# Designing a minibinder for a CBS domain-containing protein

The target is a CBS domain-containing protein.

Target sequence: MKVKDLPPGRLHSVDPRTSLADVARLMRRQDADSVAVMSEGRLVGIVTERDLVRAIADGVNPQQTGAEVIMSADPATVTADEDVDVVAVKMMALGIRHLPVVDDKGSPIGLLSAGDLIAVLERGRG

Starting minibinder: MKFSEEEREILEEMEENVKKLSEEAKIQFVELFKARFEDGYTDEQKPETAKENMRKLLEEIKRLAQ

The two are predicted to dock like this:
């Protein structure tokens, strides 16, 4: 089974200078647990709910801190042709719960979560 | 994201071994994946421990591939 065989997900993105407070509001409004950080049409990072929780615990000012300050910069990515089992290996090896899916130009077309993969891997056994 | 040469080699070996898993071993692989991401006391990956964690994971996958 390949990434392209999965149900299409929604991609949400913000600018690097978008405040963490506004990132959190976007996540809540869109029921998203992660967002891509885009600069000049390029994927430059990811911010997850876990990143926001950690930032708050660390005393970061969410109104005055941009997404670029806490994001996972230059993230690992996958393409639509990759095998889902290989994607799961990458998540475990890197200790990350979210991987952007990119096209042949490196532009993000989706975000995969560990939860998405668990659901698919359990179904793919049947 | 930029991997060291050793990290790339470990990752490639993991990928090769996961492709060899029998259908029964894939059940165990899925359980390993689920366990990795279920509980709140799992340590976040830190740069200085990432390579060691990758080696441990590789050994788990190799055992399943046998």
């Amino acid at each position: 089974m390949k990434v392209k065989d999965l149900p299409p997900g929604r991609l949400h993105s913000v600018d690097p200078r978008t405040s963490l407070a506004d990132v959190a509001r976007l996540m809540r409004r869109q029921d998203a647990d992660s967002v891509a950080v885009m600069s000049e049409g390029r994927l430059v990072g990811i911010v997850t709910e876990r990143d926001l929780v950690r930032a708050i615990a660390d005393g970061v000012n969410p109104q005055q801190t941009g997404a670029e300050v806490i994001m996972s910069a230059d993230p690992a990515t996958v393409t639509a042709d990759e095998d889902v089992d290989v994607v799961a290996v990458k998540m475990m090896a890197l200790g990350i719960r979210h991987l952007p899916v990119v096209d042949d130009k490196g532009s993000p077309i989706g975000l995969l979560s560990a939860g998405d993969l668990i659901a698919v891997l359990e179904r793919g056994r049947g | 994201m930029k991997f060291s040469e050793e990290e790339r080699e470990i990752l490639e070996e993991m990928e090769e071994n996961v492709k060899k898993l029998s259908e029964e071993a894939k059940i165990q692989f899925v359980e390993l994946f689920k366990a990795r991401f279920e509980d709140g006391y799992t340590d976040e990956q830190k740069p200085e421990t990432a390579k060691e964690n990758m080696r441990k994971l590789l050994e788990e996958i190799k055992r399943l591939a046998q």

Every structure and binding effect here is a model's prediction, and none is an experimental finding.

## The contacts around target A93 and L94

Q: Round 1 makes F3->V and M54->G in the starting binder. F3, near the N-terminus, rests on target L94, and M54, in helix 3, rests on target A93. How does the design fare?

A: The pair is predicted to be deleterious, so the starting design remains the running best. Neither new residue keeps a steady contact, and binder L32 loses target M92. The smaller residues probably cannot reach this hydrophobic surface, and glycine may also loosen the helix.

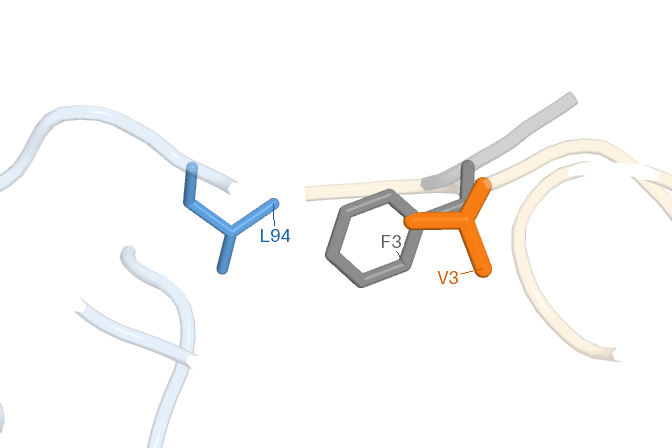
F3->V beside target L94, with the old side chain in gray, the new one in orange and target residues in blue. Only one of the repeated predictions is pictured each time, with dashes for its possible hydrogen bonds; the discussion ignores those that don't recur across predictions.

Q: What comes of L11->H, L32->N, F37->V and L57->D in round 2? In helix 1, L11 touches target K90. In helix 2, L32 touches target M92, and F37 covers target M91, M92, I96, R97 and A114. In helix 3, L57 meets target M92 and A93.

A: The set is predicted to be beneficial, and all four mutations enter the running best. H11 reaches target A93 as well as K90, N32 leaves the interface, and D57 keeps only M92. V37 sits against target A114 and I118 and makes a backbone hydrogen bond to R97. Less bulk may let helix 2 settle better, but no mutation can be credited alone.

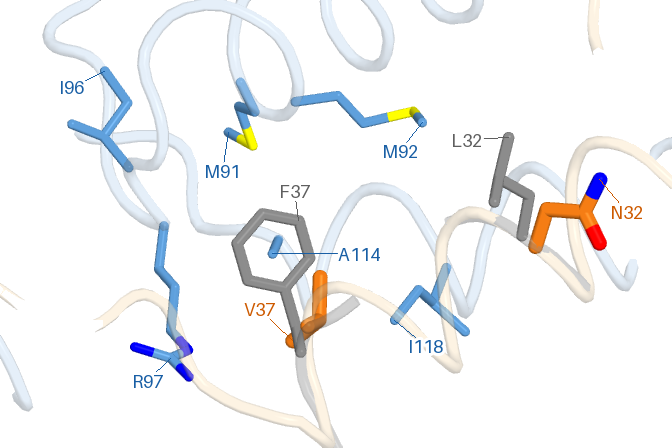
F37->V and L32->N with target M91, M92, I96, R97, A114 and I118.

Q: Round 3 tries M14->L and M54->R. Binder M14 lies against target V89 and A93, and M54 also touches A93. What is the effect?

A: These mutations are predicted to be strongly deleterious, and the model cannot place the binder reliably. With no contacts to read, one guess is that charged arginine suits the nonpolar spot at target A93 poorly.

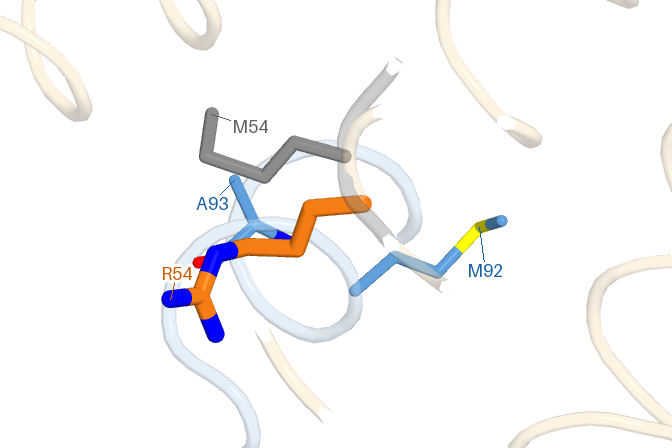
M54->R near target M92 and A93.

Q: Binder M1 only grazes target A73 and D74, while D57 touches target M92. What do M1->A and D57->E do in round 4?

A: The change is predicted to be deleterious. A1 forms a backbone hydrogen bond with target D74, E57 keeps M92, and binder Y41 gains a backbone hydrogen bond to target R50. These contacts do not explain the setback.

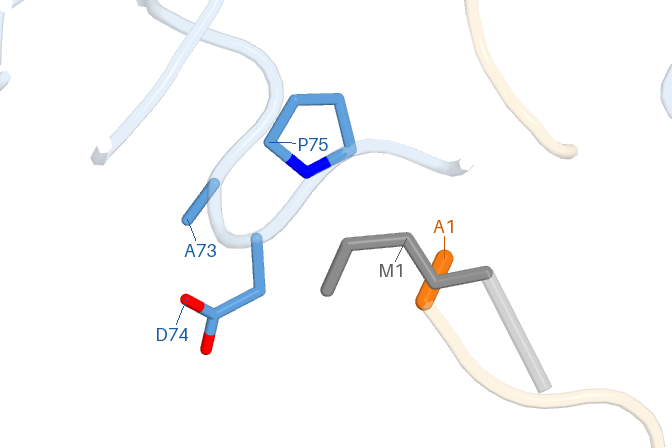
M1->A with target A73, D74 and P75.

## Helix 2 and its neighbors

Q: Round 5 combines H11->W, F29->V, G40->H and D57->F. Binder H11 touches target K90 and A93, F29 covers A88, V89 and M92, G40 brushes R97, and D57 meets M92. How does this compare with the running best?

A: It is predicted to be strongly deleterious. W11 adds target L94 and F57 adds A93, but V29 and H40 make only glancing contacts. Binder F3 and M54 lose target A93, and Y41 loses R97. Valine probably leaves a gap where the F29 ring lay, and the new bulk may displace its neighbors.

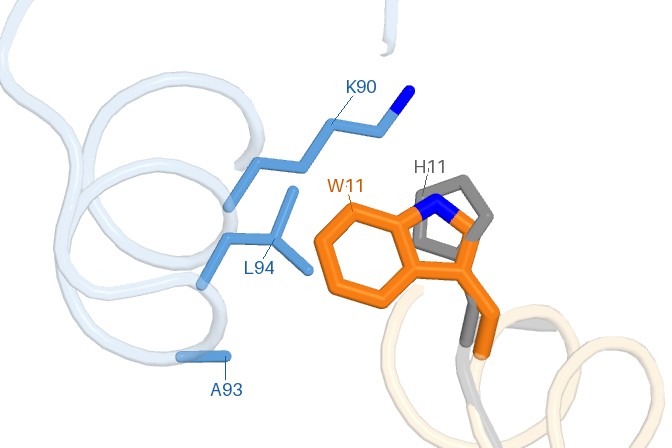
H11->W with target K90, A93 and L94, the old binder overlaid on the new pose.

Q: What happens with K26->M, F33->M, R36->F and D43->G in round 6? Binder K26 forms a salt bridge with target D85, and D43 forms one with target R54. F33 nestles among target A88, M91, M92, A114, L117 and I118, while R36 skims M92.

A: Together they are predicted to be highly deleterious, and no trustworthy complex emerges. Removing the salt bridges and the central aromatic ring could each contribute.

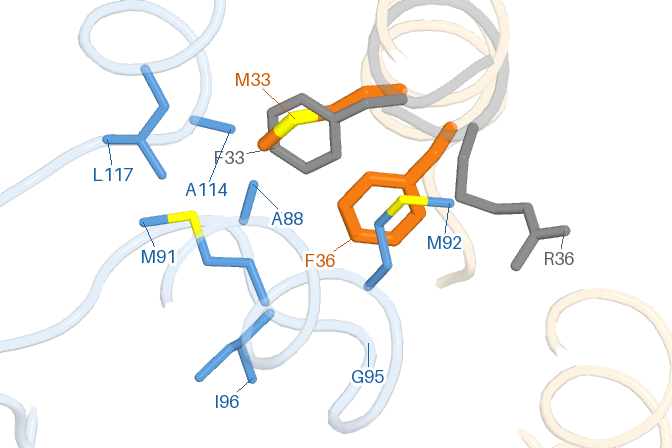
F33->M and R36->F with target A88, M91, M92, G95, I96, A114 and L117.

Q: Round 7 brings E15->R, V30->M, F33->L and Y41->W. Binder E15 touches target V86, V30 touches L121, F33 fills its hydrophobic pocket, and Y41 lies along G95, I96 and R97. What is the result?

A: The prediction is strongly deleterious. R15 keeps target V86, M30 adds A88 and L117, and W41 reaches M91 and M92. But L33 retains only target A88 and M92, and binder V37 loses A114. Leucine, like methionine before it, may be a poor substitute for the broad ring at position 33.

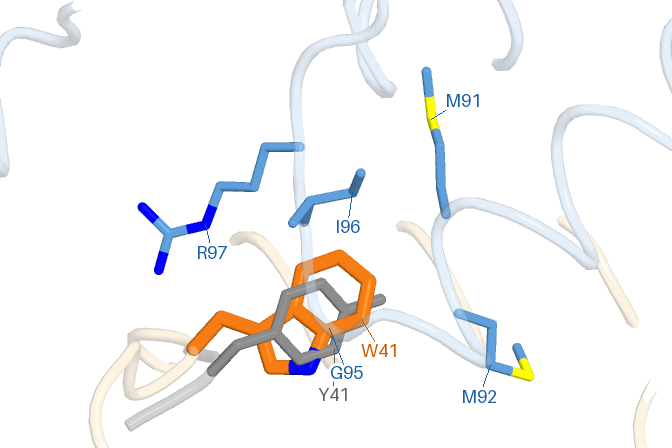
Y41->W with target M91, M92, G95, I96 and R97.

Q: In round 8, the mutations are M14->W, V18->N, I27->W and D43->Y. Binder M14 contacts target V89 and A93, V18 contacts D85 and V89, I27 contacts R125, and D43 pairs with target R54. Where does this leave the design?

A: The model finds no dependable arrangement, and the set is predicted to be severely deleterious. Crowding by tryptophan, a polar side chain against target V89 and the loss of the D43 charge are all plausible causes.

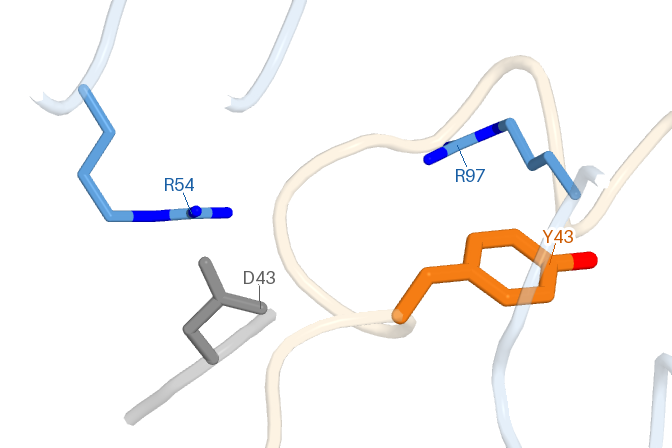
D43->Y with target R54 and R97, the variant overlaid on the earlier design's pose.

## The loop after helix 2 and the nearby helices

Q: Round 9 tests F3->L, M14->A, Y41->M and D57->L. Binder F3 touches target A93 and L94, M14 touches V89 and A93, Y41 lines G95 through R97, and D57 meets M92. How do they fare?

A: The combination is predicted to be deleterious. M41 extends to target M91 and M92, L57 adds V89 and A93, and binder T42 gains backbone hydrogen bonds. However, L3 loses its hold, A14 hardly reaches target V89, and binder H11 loses A93. These losses may outweigh the gains in the loop.

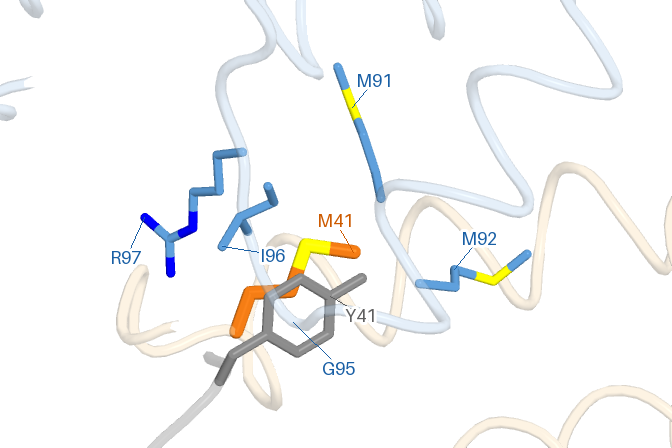
Y41->M with target M91, M92, G95, I96 and R97.

Q: Binder K19 rests on target V86, and F29 on A88, V89 and M92. What follows from K19->M and F29->K in round 10?

A: A strongly deleterious effect is predicted, with the binder's position left uncertain. The likelier cause is lysine at 29, which removes the ring and brings a charge to a hydrophobic patch.

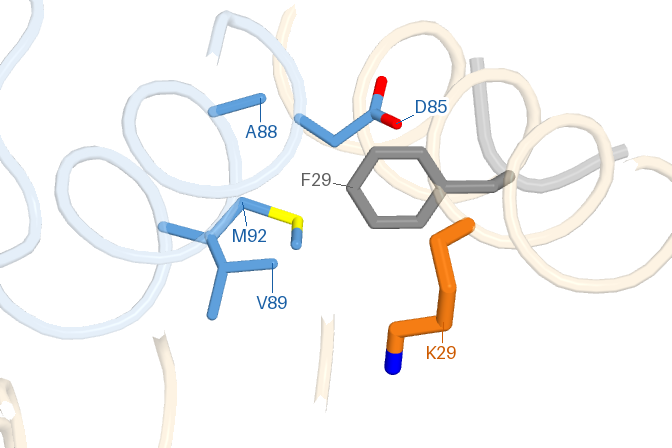
F29->K with target D85, A88, V89 and M92.

Q: Round 11 pairs Y41->M with E44->T. Binder Y41 lies along target G95, I96 and R97, while E44 has no lasting contact. What does the model predict?

A: The pair is predicted to be beneficial, and both mutations join the running best. M41 adds target M91 and M92 and makes a backbone hydrogen bond to R97. T44 touches target I46 and hydrogen bonds to S72. Between them, binder T42 forms backbone hydrogen bonds with target G95 and R97, and D43 hydrogen bonds to T48. A flexible methionine and a short polar threonine seem to seat the whole loop, though their separate shares are unknown.

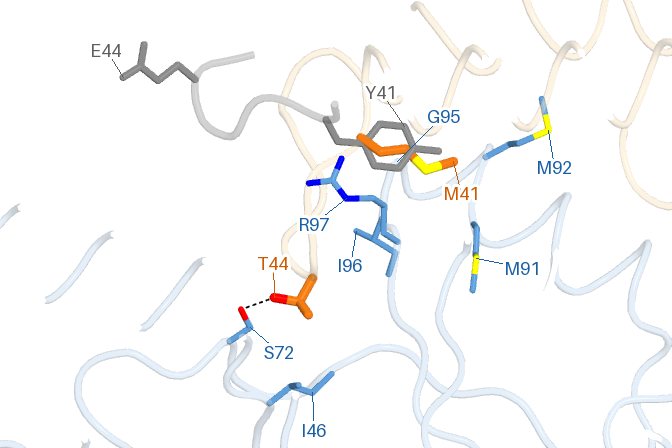
Y41->M and E44->T with target I46, S72, M91, M92, G95, I96 and R97.

Q: What about V18->M, F29->Y, P47->S and A50->L in round 12? Binder V18 meets target D85 and V89, F29 covers A88, V89 and M92, P47 touches G95, and A50 grazes A93 and L94.

A: This set is predicted to be highly deleterious and yields no reliable complex. Tyrosine keeps the ring at 29, but its hydroxyl may not fit. The larger residues at 18 and 50, or a looser loop without proline, could equally be responsible.

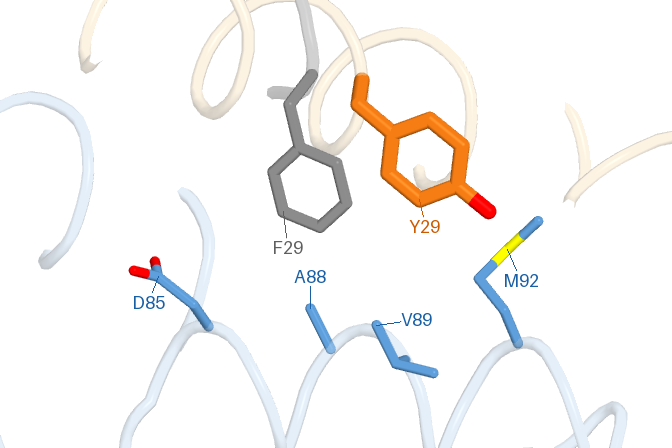
F29->Y with target D85, A88, V89 and M92.

## The charged edges and the contacts near target G95

Q: Round 13 makes E15->Q, K34->R, P47->A and D57->L. Binder E15 touches target V86, K34 touches I118 and forms a salt bridge with E122, P47 meets G95, and D57 meets M92. How does it turn out?

A: The outcome is predicted to be strongly deleterious. Q15 keeps target V86, R34 keeps the salt bridge, and L57 adds A93. A47 loses its contact, binder F3 and H11 lose target A93, and M1 loses I96. As in rounds 5 and 9, a hydrophobic residue at 57 reaches A93 while others let go, which hints at competition for space.

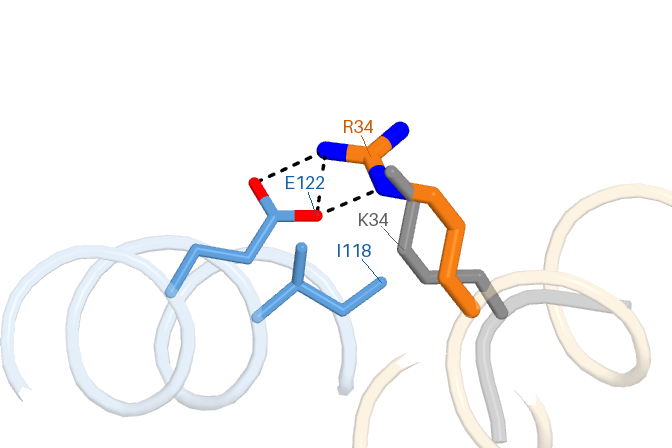
K34->R with target I118 and E122.

Q: Binder E15 sits against target V86, and K26 makes its salt bridge with D85. What do E15->M and K26->M bring in round 14?

A: They are predicted to be strongly deleterious. M15 adds target V89, but M26 scarcely meets D85. Binder V18 loses D85 too, M1 loses target D74 and I96, and D43 sits near the like-charged target D51. The missing salt bridge probably matters, since methionine has lysine's reach without its charge.

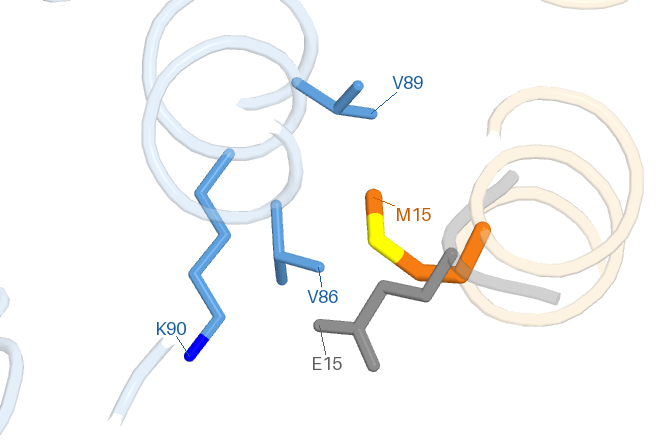
E15->M with target V86, V89 and K90.

Q: Round 15 combines H11->L with K26->M. Binder H11 touches target K90 and A93, and K26 pairs with D85. What changes?

A: This pair is predicted to be deleterious, though less so than that of round 14. L11 keeps only target K90, and M26 leaves D85 for R125. The lost charge pair is again a likely contributor, but K26->M has not been tested alone.

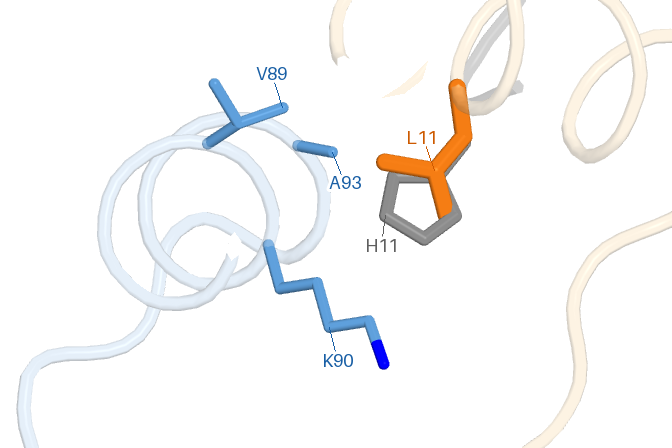
H11->L with target V89, K90 and A93.

Q: In round 16, what is the effect of P47->K and M54->L? Binder P47 rests on target G95, and M54 on target A93.

A: The model predicts a strongly deleterious effect. K47 makes no stable contact. L54 keeps target A93, but binder F3 and M14 lose it, and M1 loses I96. Proline may be holding the loop in shape, and branched leucine may fit among its neighbors less easily than methionine.

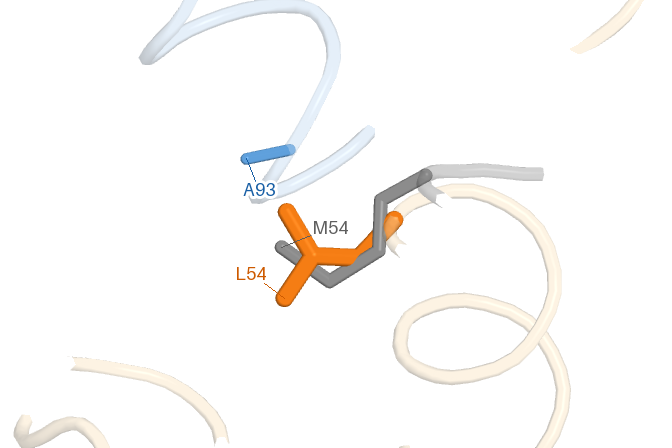
M54->L beside target A93.

Q: Round 17 tries I27->V and E31->Y. Binder I27 touches target R125, and E31 lies close to the like-charged target E122. How does the design respond?

A: The pair is predicted to be neutral, and the running best stays as it is. V27 still touches target R125, while Y31 makes no steady contact. Removing the apparent repulsion brings no clear gain, perhaps because this edge is exposed to solvent.

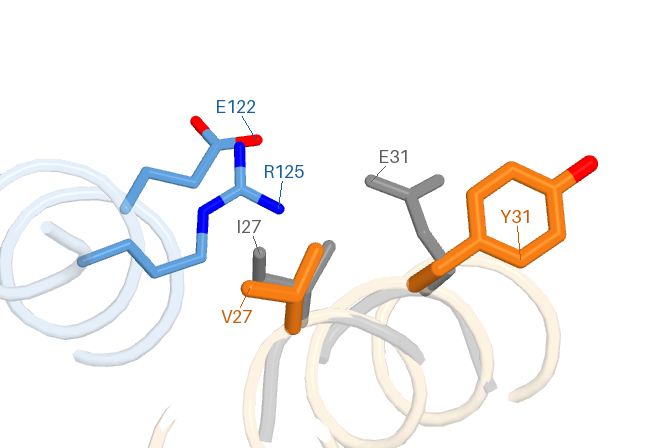
I27->V and E31->Y with target E122 and R125.

## The whole interface

The best design overall comes from round 11 and carries L11->H, L32->N, F37->V, Y41->M, E44->T and L57->D. It is predicted to be far better than the start, with a confidently modelled interface.

Final sequence: MKFSEEEREIHEEMEENVKKLSEEAKIQFVENFKARVEDGMTDTQKPETAKENMRKDLEEIKRLAQ

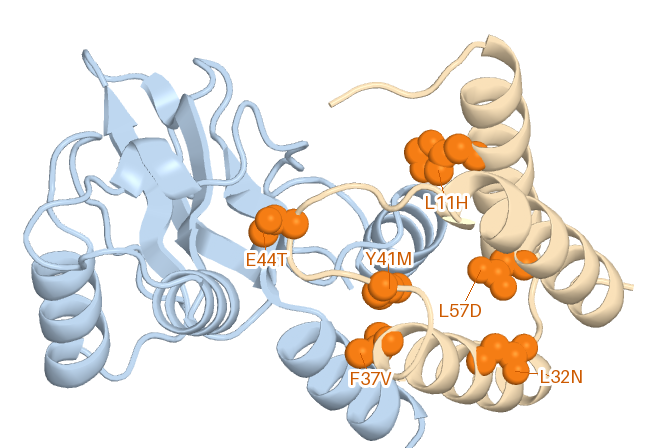
The final complex, with the target in pale blue, the binder in pale orange and side chains that differ from the start as orange spheres.

What does this target want from a binder? Mutations always came in groups, so preferences at single positions are inferences.

The predictions favor phenylalanine at binder positions 29 and 33, covering the hydrophobic surface around target A88, V89, M92 and I118, with a compact valine at 37. Binder F3, H11, M14, V18 and M54 extend that cover along target V89, K90, A93 and L94.

In the loop, they favor flexible M41 against target M91 and M92, small polar T44 by target S72, and P47 against target G95. Binder T42 and D43 hydrogen bond to the target backbone, and acidic D43 pairs with target R50 and R97. At the edges, positive charges at binder 26 and 34 complement target D85 and E122, while positions 27 and 31 appear more tolerant.

The predictions argue against replacing the phenylalanines, shrinking the side chains at 3, 14 or 54, removing the charge at 26 or 43, losing P47, or putting a large hydrophobic residue at 57. An extra contact counts for little if it costs the neighboring residues theirs.